# An antibody Fv against a subtilase-like protein

A tyrosine, followed by a serine and three alanines, begins a loop on the target, a subtilase-like protein from Mesangiospermae. Its ring is a broad landmark beside very small side chains.

Target sequence, possibly one domain of the protein: MAQKGTSTVGAGDEEARVHIVYTQPPEEEPEAYHVRTLTSVLGSEEAAREALIYSYSAAANGFSAKLTPKQVVDISNQPGVLQVTPSQNLQLH

Starting Fv: VH: DVHLQESGPGLVKPSQSLSLTCYVTGYSIISDLELTWIRQFPGNKLEWMGYIGPTDVLYYNPSLKNRISITRDTSKNQFFLKLNSVTAEDTASYYCAAYFPEGKEIMTYWGQGTTLTVSS VL: QIVLTQSPAIMSASPGEKVTLTCSASSTVSIYGMYWYQQKPGSSPKLWIYSASNLASGVPARFSGSGSGTSYSLTISSLEAEDGASYFCHQTYSLPATFGGGTKLEIK

Computed backbone of the complex, before any changes:
Amino acid sequence: MAQKGTSTVGAGDEEARVHIVYTQPPEEEPEAYHVRTLTSVLGSEEAAREALIYSYSAAANGFSAKLTPKQVVDISNQPGVLQVTPSQNLQLH
Amino acid sequence: DVHLQESGPGLVKPSQSLSLTCYVTGYSIISDLELTWIRQFPGNKLEWMGYIGPTDVLYYNPSLKNRISITRDTSKNQFFLKLNSVTAEDTASYYCAAYFPEGKEIMTYWGQGTTLTVSS
Amino acid sequence: QIVLTQSPAIMSASPGEKVTLTCSASSTVSIYGMYWYQQKPGSSPKLWIYSASNLASGVPARFSGSGSGTSYSLTISSLEAEDGASYFCHQTYSLPATFGGGTKLEIK
Repeated sequence: MAQKGTSTVGAGDEEARVHIVYTQPPEEEPEAYHVRTLTSVLGSEEAAREALIYSYSAAANGFSAKLTPKQVVDISNQPGVLQVTPSQNLQLH
Repeated sequence: DVHLQESGPGLVKPSQSLSLTCYVTGYSIISDLELTWIRQFPGNKLEWMGYIGPTDVLYYNPSLKNRISITRDTSKNQFFLKLNSVTAEDTASYYCAAYFPEGKEIMTYWGQGTTLTVSS
Repeated sequence: QIVLTQSPAIMSASPGEKVTLTCSASSTVSIYGMYWYQQKPGSSPKLWIYSASNLASGVPARFSGSGSGTSYSLTISSLEAEDGASYFCHQTYSLPATFGGGTKLEIK
């Protein structure tokens, strides 16, 4: 029995935290794809580039970015996004 | 300058587990590194075994499913491979490797490899 | 999973010759997921070409990479003695990532 995905975001303006977004392999330059995917959720390329931390394509396909809980839900629903996980390493001085 | 070095037992008996450590110096693995294990069989065939990425997200080669575990300890700047229920077919040189971009390039670092023999 | 086939397993050539190594994929691989490694005896593999055609840092200009889809190649325009090594293609386009079986290039 398949379960529907949970839609539970209660506050769209909660603090953005680093997440790892895993994607299907791109047919274009990886960073360009990652920025475009973020733009579809964040609303502008400028916001996307500010949120993007790291694009990876060497061992897997995906990127790290700062996302709020609402943005995590939204990006999880984008075509080509396979999995979104929080980064454990969010401590700052 | 980033350096990776594998360490392990060299010899393991069939049906036991092999455990390998990769020591990383010159760069913190807490950063956005993609950390992998690769092995090379006698006859030079290479097999990608799996990886651990930022936030401990894992992918394992399905050919090793349920036998493989990859973990890391960021406080020691080390990451690990465990392979259960080994047979002679697991005899290989084992490499750890790390990948990250630097500008538009992809920087890769491989250890020197450690040979593991499974002997009855 | 995507199988990468490199034939022949061993190739011999003389200094100064143009050498082309081939890699055939069982299904389409994006150029952004295609890599080549060089390995000399006793050493770990070294990244040689990334994204099908970009030379890794320190790789001599006589090397080039090309291809798309299911057919990729590495070319050495004028072979030098130091180029003797095994060369592996590698794809990360479709998990699990895979390597080709390699071509050992021997210098006559």

Binder residues are marked heavy or light and numbered sequentially along each chain, not by an antibody scheme. All structures and effects on binding are a prediction model's presumably reasonable guesses, not measurements.

## Heavy CDR3 and CDR2

The starting design, the initial running best, has no reliable pose. The first variant is heavy Y99→E in CDR3, so the old tyrosine has no contacts to describe. The mutation is predicted to destabilize the complex and is dropped. The pose stays uncertain, leaving the result unexplained.

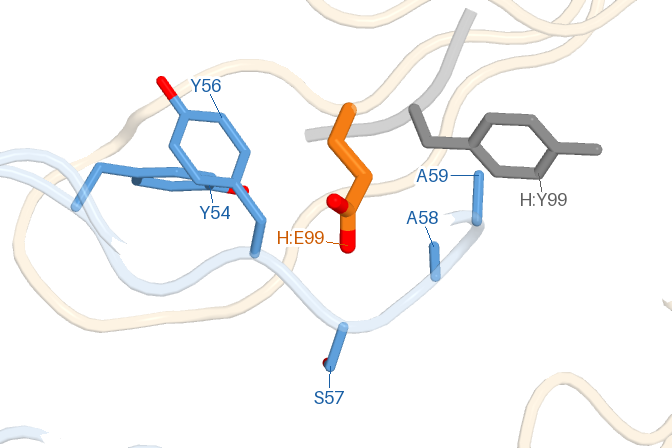
Heavy Y99→E near target Y54 and Y56 to A59, with the old side chain gray, the new one orange and target residues blue. Dashes in these pictures mark polar contacts in a single prediction; the text follows the consensus of the predictions, so the two can differ.

Heavy T55→Y replaces a CDR2 threonine whose contacts are likewise unknown. It is predicted to stabilize the complex greatly and becomes the running best. A defined pose appears, with the tyrosine against target V18, I20, I53 and S64 on the strands, and S87 in a loop. Covering this largely hydrophobic patch probably anchors the Fv.

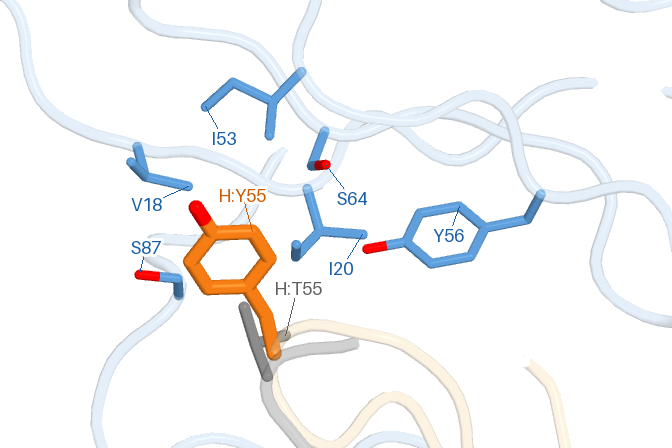
Heavy T55→Y with target V18, I20, I53, Y56, S64 and S87.

Heavy Y51→N and L58→Y come together. Heavy Y51 lies against target A59 and A60, while heavy L58 has no consistent contact. The pair is predicted to destabilize the complex severely and is discarded. No reliable pose remains; lost cover over the alanines or added bulk at heavy 58 could be responsible.

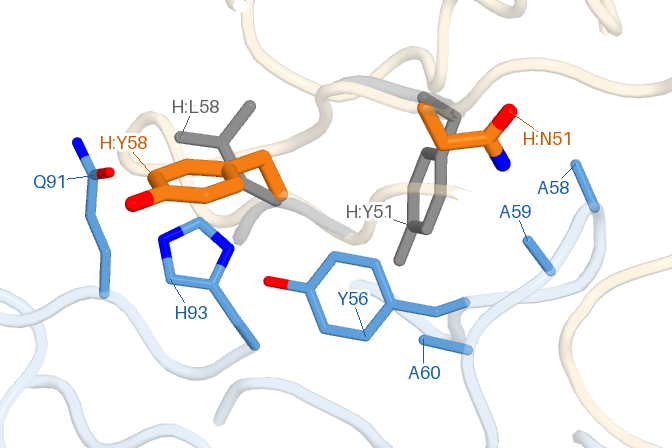
Heavy Y51→N and L58→Y with target Y56, A58 to A60, Q91 and H93.

## Light CDR3 and the alanine loop

Light A97→V enlarges a residue that makes no lasting contact with the target. This variant is predicted to stabilize the complex and is carried forward. The valine reaches target A59, as does heavy Y59, and heavy Y51 trades target A60 for A58. The extra methyl groups likely fill space beside the loop.

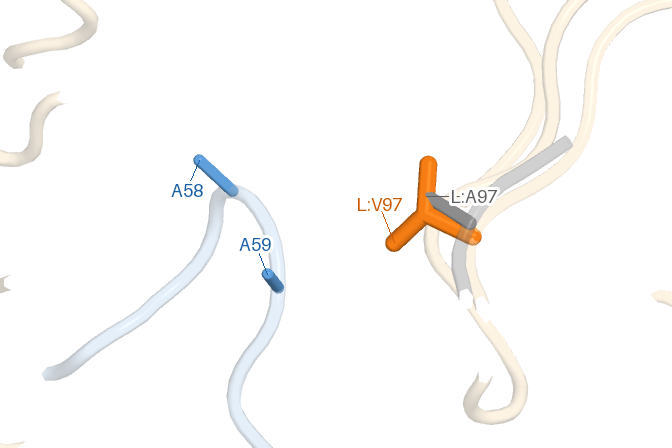
Light A97→V beside target A58 and A59.

Light T92→K replaces a threonine resting on target A58. Strong destabilization is predicted, so the threonine stays. Lysine still meets target A58, but heavy Y59 loses target A59. A long, charged side chain may be hard to accommodate among these alanines.

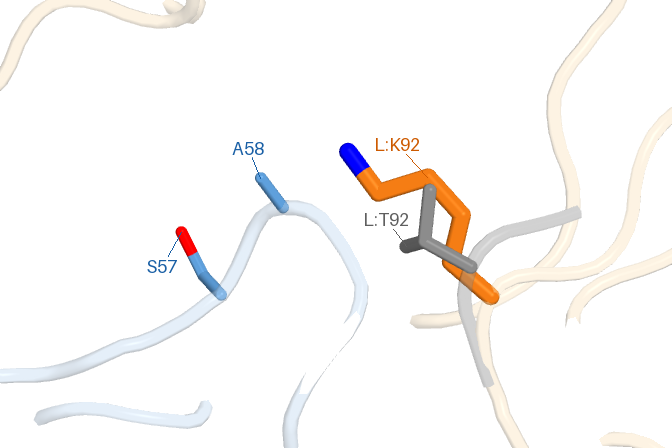
Light T92→K beside target S57 and A58.

## Around target Y56 to A60

Heavy G53→A is paired with heavy M107→E. The glycine only grazes target Y56, and the methionine has no regular target partner. Together they are predicted to stabilize the complex, and both enter the running best. The alanine sits against target Y56 and heavy Y51 regains target A60, although heavy Y59 loses target A59. Since heavy E107 makes no steady contact, the methyl against the ring is a plausible cause, but neither mutation is tested alone.

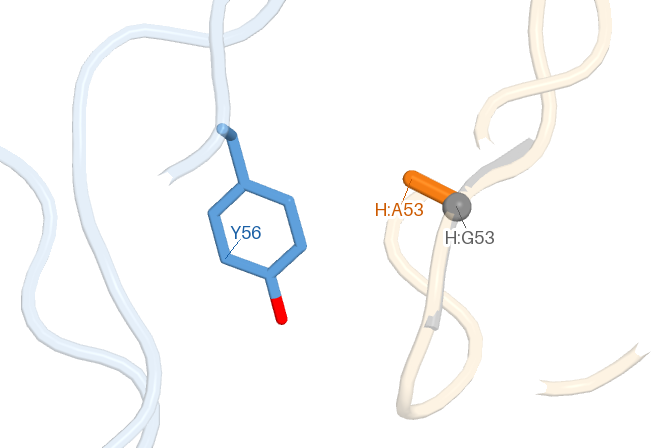
Heavy G53→A beside target Y56.

The next variant combines heavy Y59→L, heavy Y99→F and light L95→T, whose old side chains touch target A60, A58 and A59, respectively. It is predicted to stabilize the complex, and all three are kept. Heavy L59 spans target A59 and A60, heavy F99 retains target A58, and light T95 hydrogen-bonds to the backbone of target A59.

Further hydrogen bonds form from heavy Y51 and light T92 to the target backbone at A60 and S57, respectively, and heavy D32 meets target Y54. Small residues leave their backbone accessible, and the mutations together may let the Fv engage it more closely.

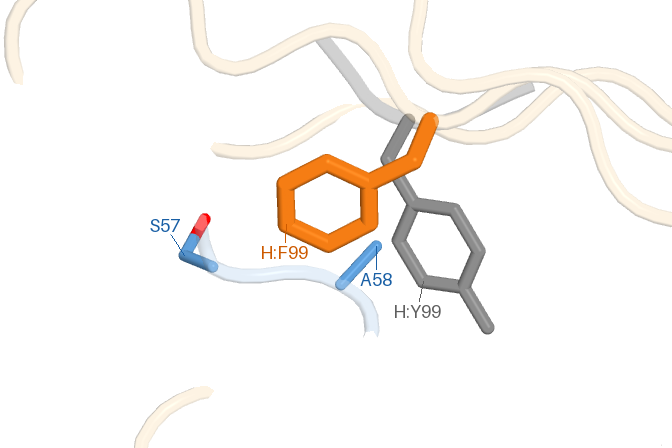
Heavy Y99→F beside target S57 and A58.

## Heavy CDR1, light CDR3 and heavy Y51

Heavy I29→N alters a CDR1 residue without a persistent target contact. Predicted stability is about unchanged, and the running best stands. Asparagine finds no partner either, and heavy D32 loses target Y54, suggesting that this contact matters little.

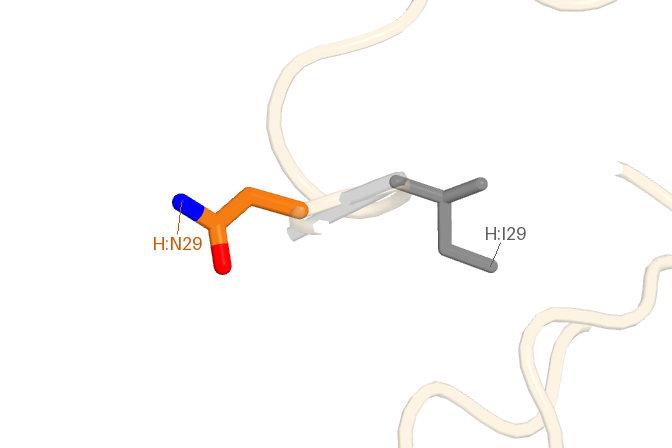
Heavy I29→N, with no target residue near enough to draw.

Light Y93→E removes a ring that lies against target P25 and E27 and hydrogen-bonds to the latter. The complex is predicted to be about as stable, and the mutation is not kept. Glutamate retains target P25 and the backbone hydrogen bond to target N61. The contacts with target E27 vanish, as does light T95's bond to target A59, so these appear dispensable.

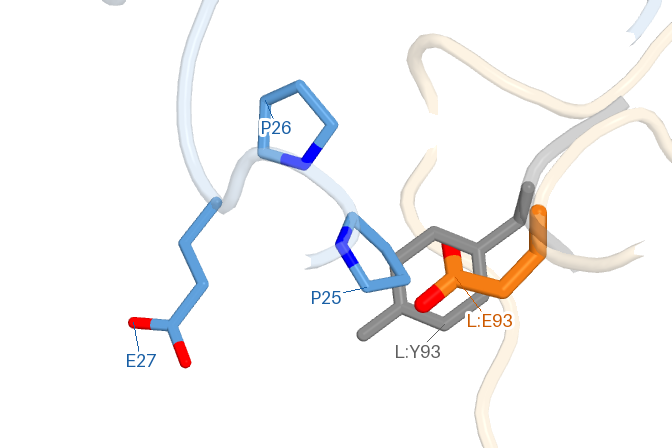
Light Y93→E with target P25, P26 and E27.

Heavy D32→N accompanies heavy Y51→D. The original aspartate touches target Y54, while the tyrosine covers target A58 to A60 and bonds to the A60 backbone. The pair is predicted to leave stability much the same and is set aside. Heavy N32 keeps target Y54, but heavy D51 reaches only target A59. The ring seems unnecessary here, though the contacts do not explain why.

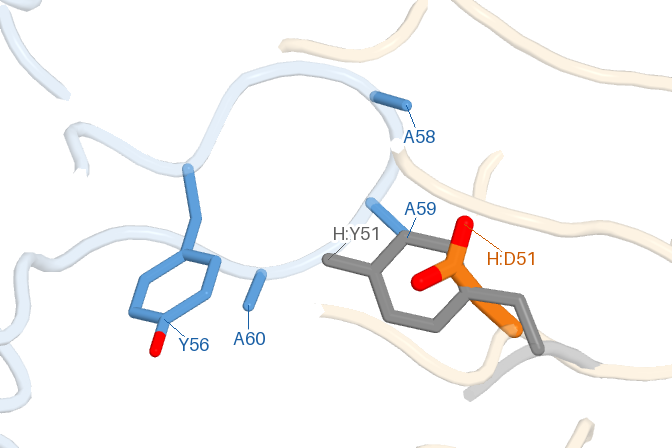
Heavy Y51→D with target Y56, A58, A59 and A60.

## Heavy CDR2 at target Y56

Heavy A53→Y and D56→F put rings where alanine meets target Y56 and aspartate brushes target N89. They are predicted to destabilize the complex sharply and are dropped. Heavy Y53 touches target Y56 and A60 and bonds to the target backbone at A59 and A60, while heavy F56 meets target Q88 and N89. However, heavy E34 loses target Y56 and its hydrogen bonds to the backbone of target S57 and A58. The added bulk may displace interactions worth more than those it creates.

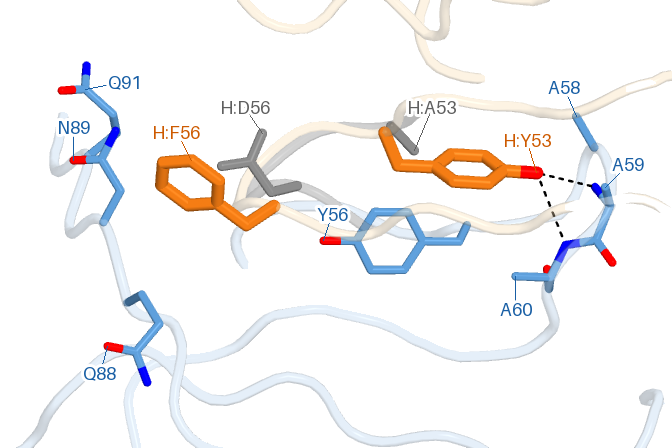
Heavy A53→Y and D56→F with target Y56, A58 to A60, Q88 and N89.

Heavy A53→T, D56→N and F99→S change the same two residues, plus the ring on target A58. A large destabilization is predicted, and none is retained. The threonine still meets target Y56, the asparagine has no stable partner, and the serine merely skims target Y54. Heavy P54 also loses its packing against target Y54 and Y56. Crowding at heavy 53 or loss of the ring at heavy 99 would each fit the earlier variants.

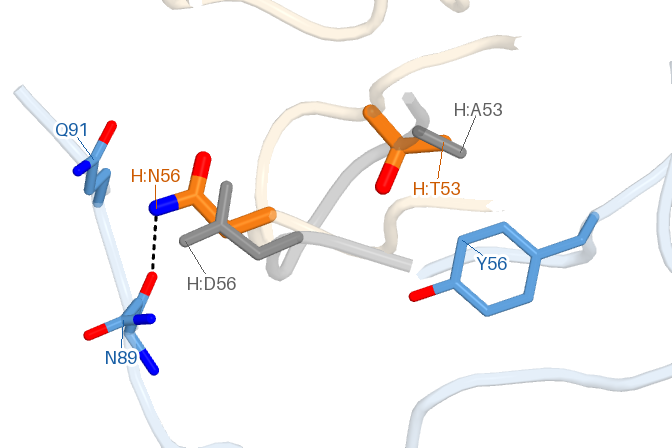
Heavy D56→N and A53→T with target Y56, N89 and Q91.

## The target's strands

Heavy Y51→R and Y55→W replace the ring over target A58 to A60 and the ring now on target V18, I53, S64 and L90. This variant is predicted to destabilize the complex greatly and is discarded. The pose shifts and neither new residue holds a contact. Heavy W48 and L59 lose target A59, and heavy P54 loses its packing on target Y56. Either larger side chain might be a poor fit.

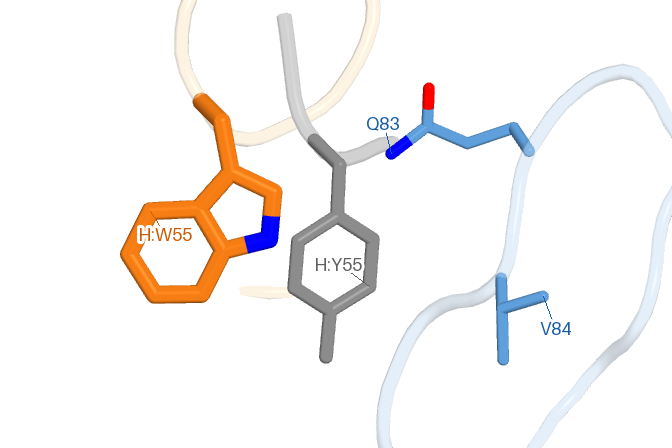
Heavy Y55→W with target Q83 and V84.

Heavy Y55→E alone changes the tyrosine on that same strand patch. Little change in stability is predicted, and the running best keeps tyrosine. Glutamate touches target V18, I20 and H93 and hydrogen-bonds to target S87 and H93. Polar bonds at the patch's edge may compensate for the missing ring.

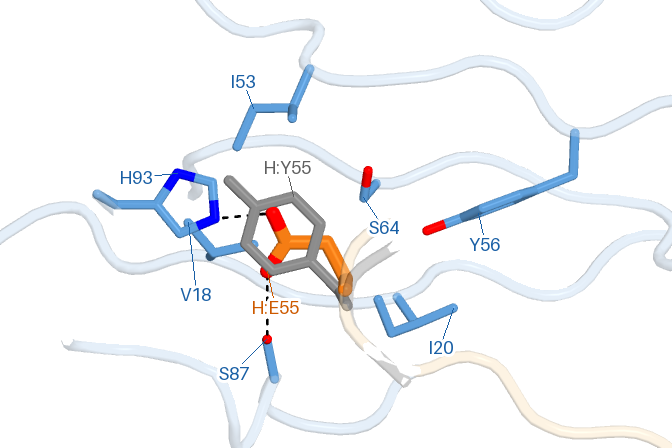
Heavy Y55→E with target V18, I20, I53, S64, S87 and H93.

Heavy P101→V, heavy T108→I and light S94→G are combined; of the old residues, only the proline has a steady contact, with target Y54. They are predicted neither to stabilize nor to destabilize the complex appreciably, and are left out. Valine just reaches target S57, the other two remain unengaged, and heavy D32 loses target Y54. These peripheral contacts seem to contribute little.

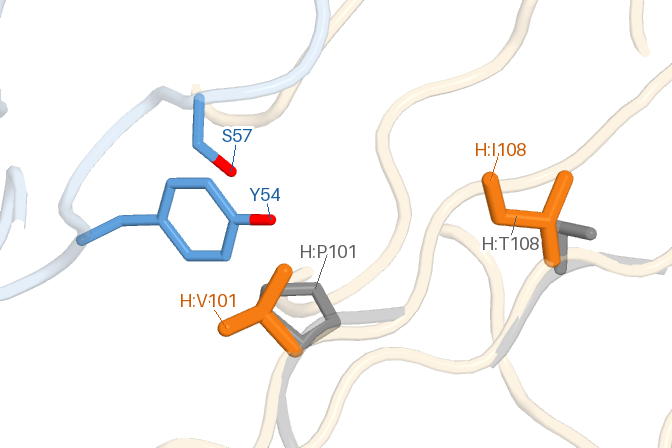
Heavy P101→V and T108→I with target Y54 and S57.

Heavy Y55→R and P101→Y replace the tyrosine on the strand patch and the proline on target Y54. The pair is predicted to destabilize the complex severely and is not adopted. With no dependable pose, contacts offer no explanation. Arginine may fail to reproduce glutamate's bonds, or the new ring may crowd heavy CDR3.

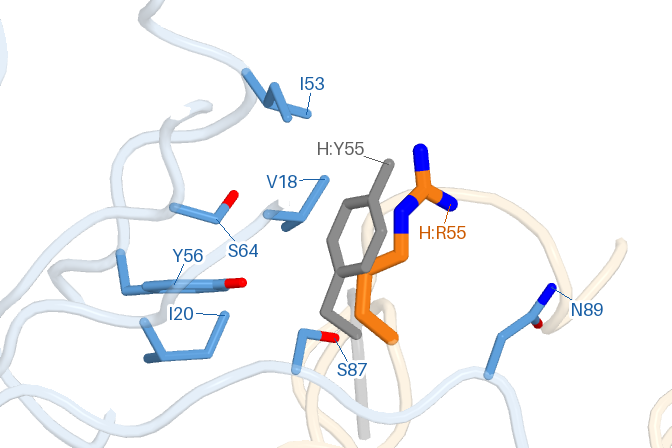
Heavy Y55→R with target V18, I20, I53, S64, S87 and N89.

Heavy P54→I changes a proline that lies against target Y54 and Y56 and makes a backbone hydrogen bond to the latter. Predicted stability stays roughly level, and proline remains. Isoleucine preserves these interactions and adds target H93, suggesting that either nonpolar side chain serves.

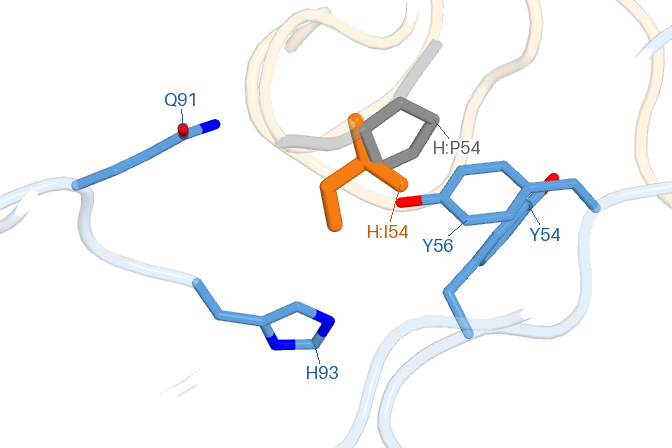
Heavy P54→I with target Y54, Y56, Q91 and H93.

## The whole interface

The best design overall carries heavy G53→A, T55→Y, Y59→L, Y99→F and M107→E, with light L95→T and A97→V. Together these are predicted to stabilize the complex greatly relative to the start, and the modelled interface is confident.

Final Fv: VH: DVHLQESGPGLVKPSQSLSLTCYVTGYSIISDLELTWIRQFPGNKLEWMGYIAPYDVLLYNPSLKNRISITRDTSKNQFFLKLNSVTAEDTASYYCAAFFPEGKEIETYWGQGTTLTVSS VL: QIVLTQSPAIMSASPGEKVTLTCSASSTVSIYGMYWYQQKPGSSPKLWIYSASNLASGVPARFSGSGSGTSYSLTISSLEAEDGASYFCHQTYSTPVTFGGGTKLEIK

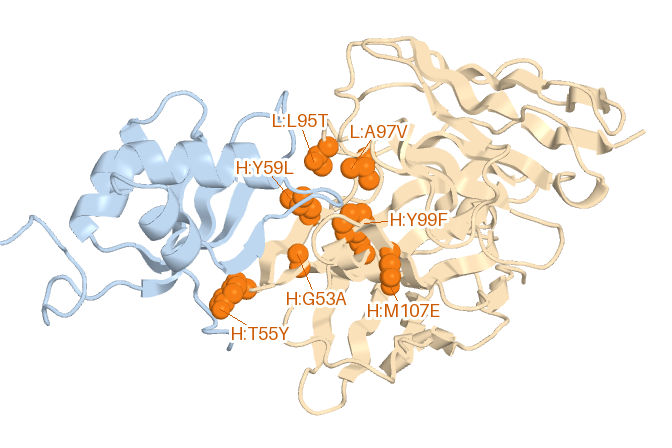
The final complex, with the target pale blue, the binder pale orange and side chains that differ from the start as orange spheres.

The predictions favor a binder that holds both the target's strand patch and its Y56 to A60 loop. On the patch, tyrosine at heavy 55 gives the clearest single gain, and glutamate does about as well. Around target Y56, they favor alanine at heavy 53 and proline or isoleucine at heavy 54.

Over the target alanines, the favored arrangement is nonpolar packing from light V97 and heavy W48, L59 and F99. Heavy E34 and Y51 and light T92 and T95 supply hydrogen bonds to the loop's backbone. Those from heavy E34 look worth preserving, though that residue is never mutated. Heavy 29 and light 93 tolerate the polar replacements tried.

The predictions argue against lysine at light 92 and against removing the ring at heavy 99. With less certainty, because the mutations come in combinations, they also disfavor residues larger than alanine at heavy 53, arginine or asparagine at heavy 51, and arginine or tryptophan at heavy 55.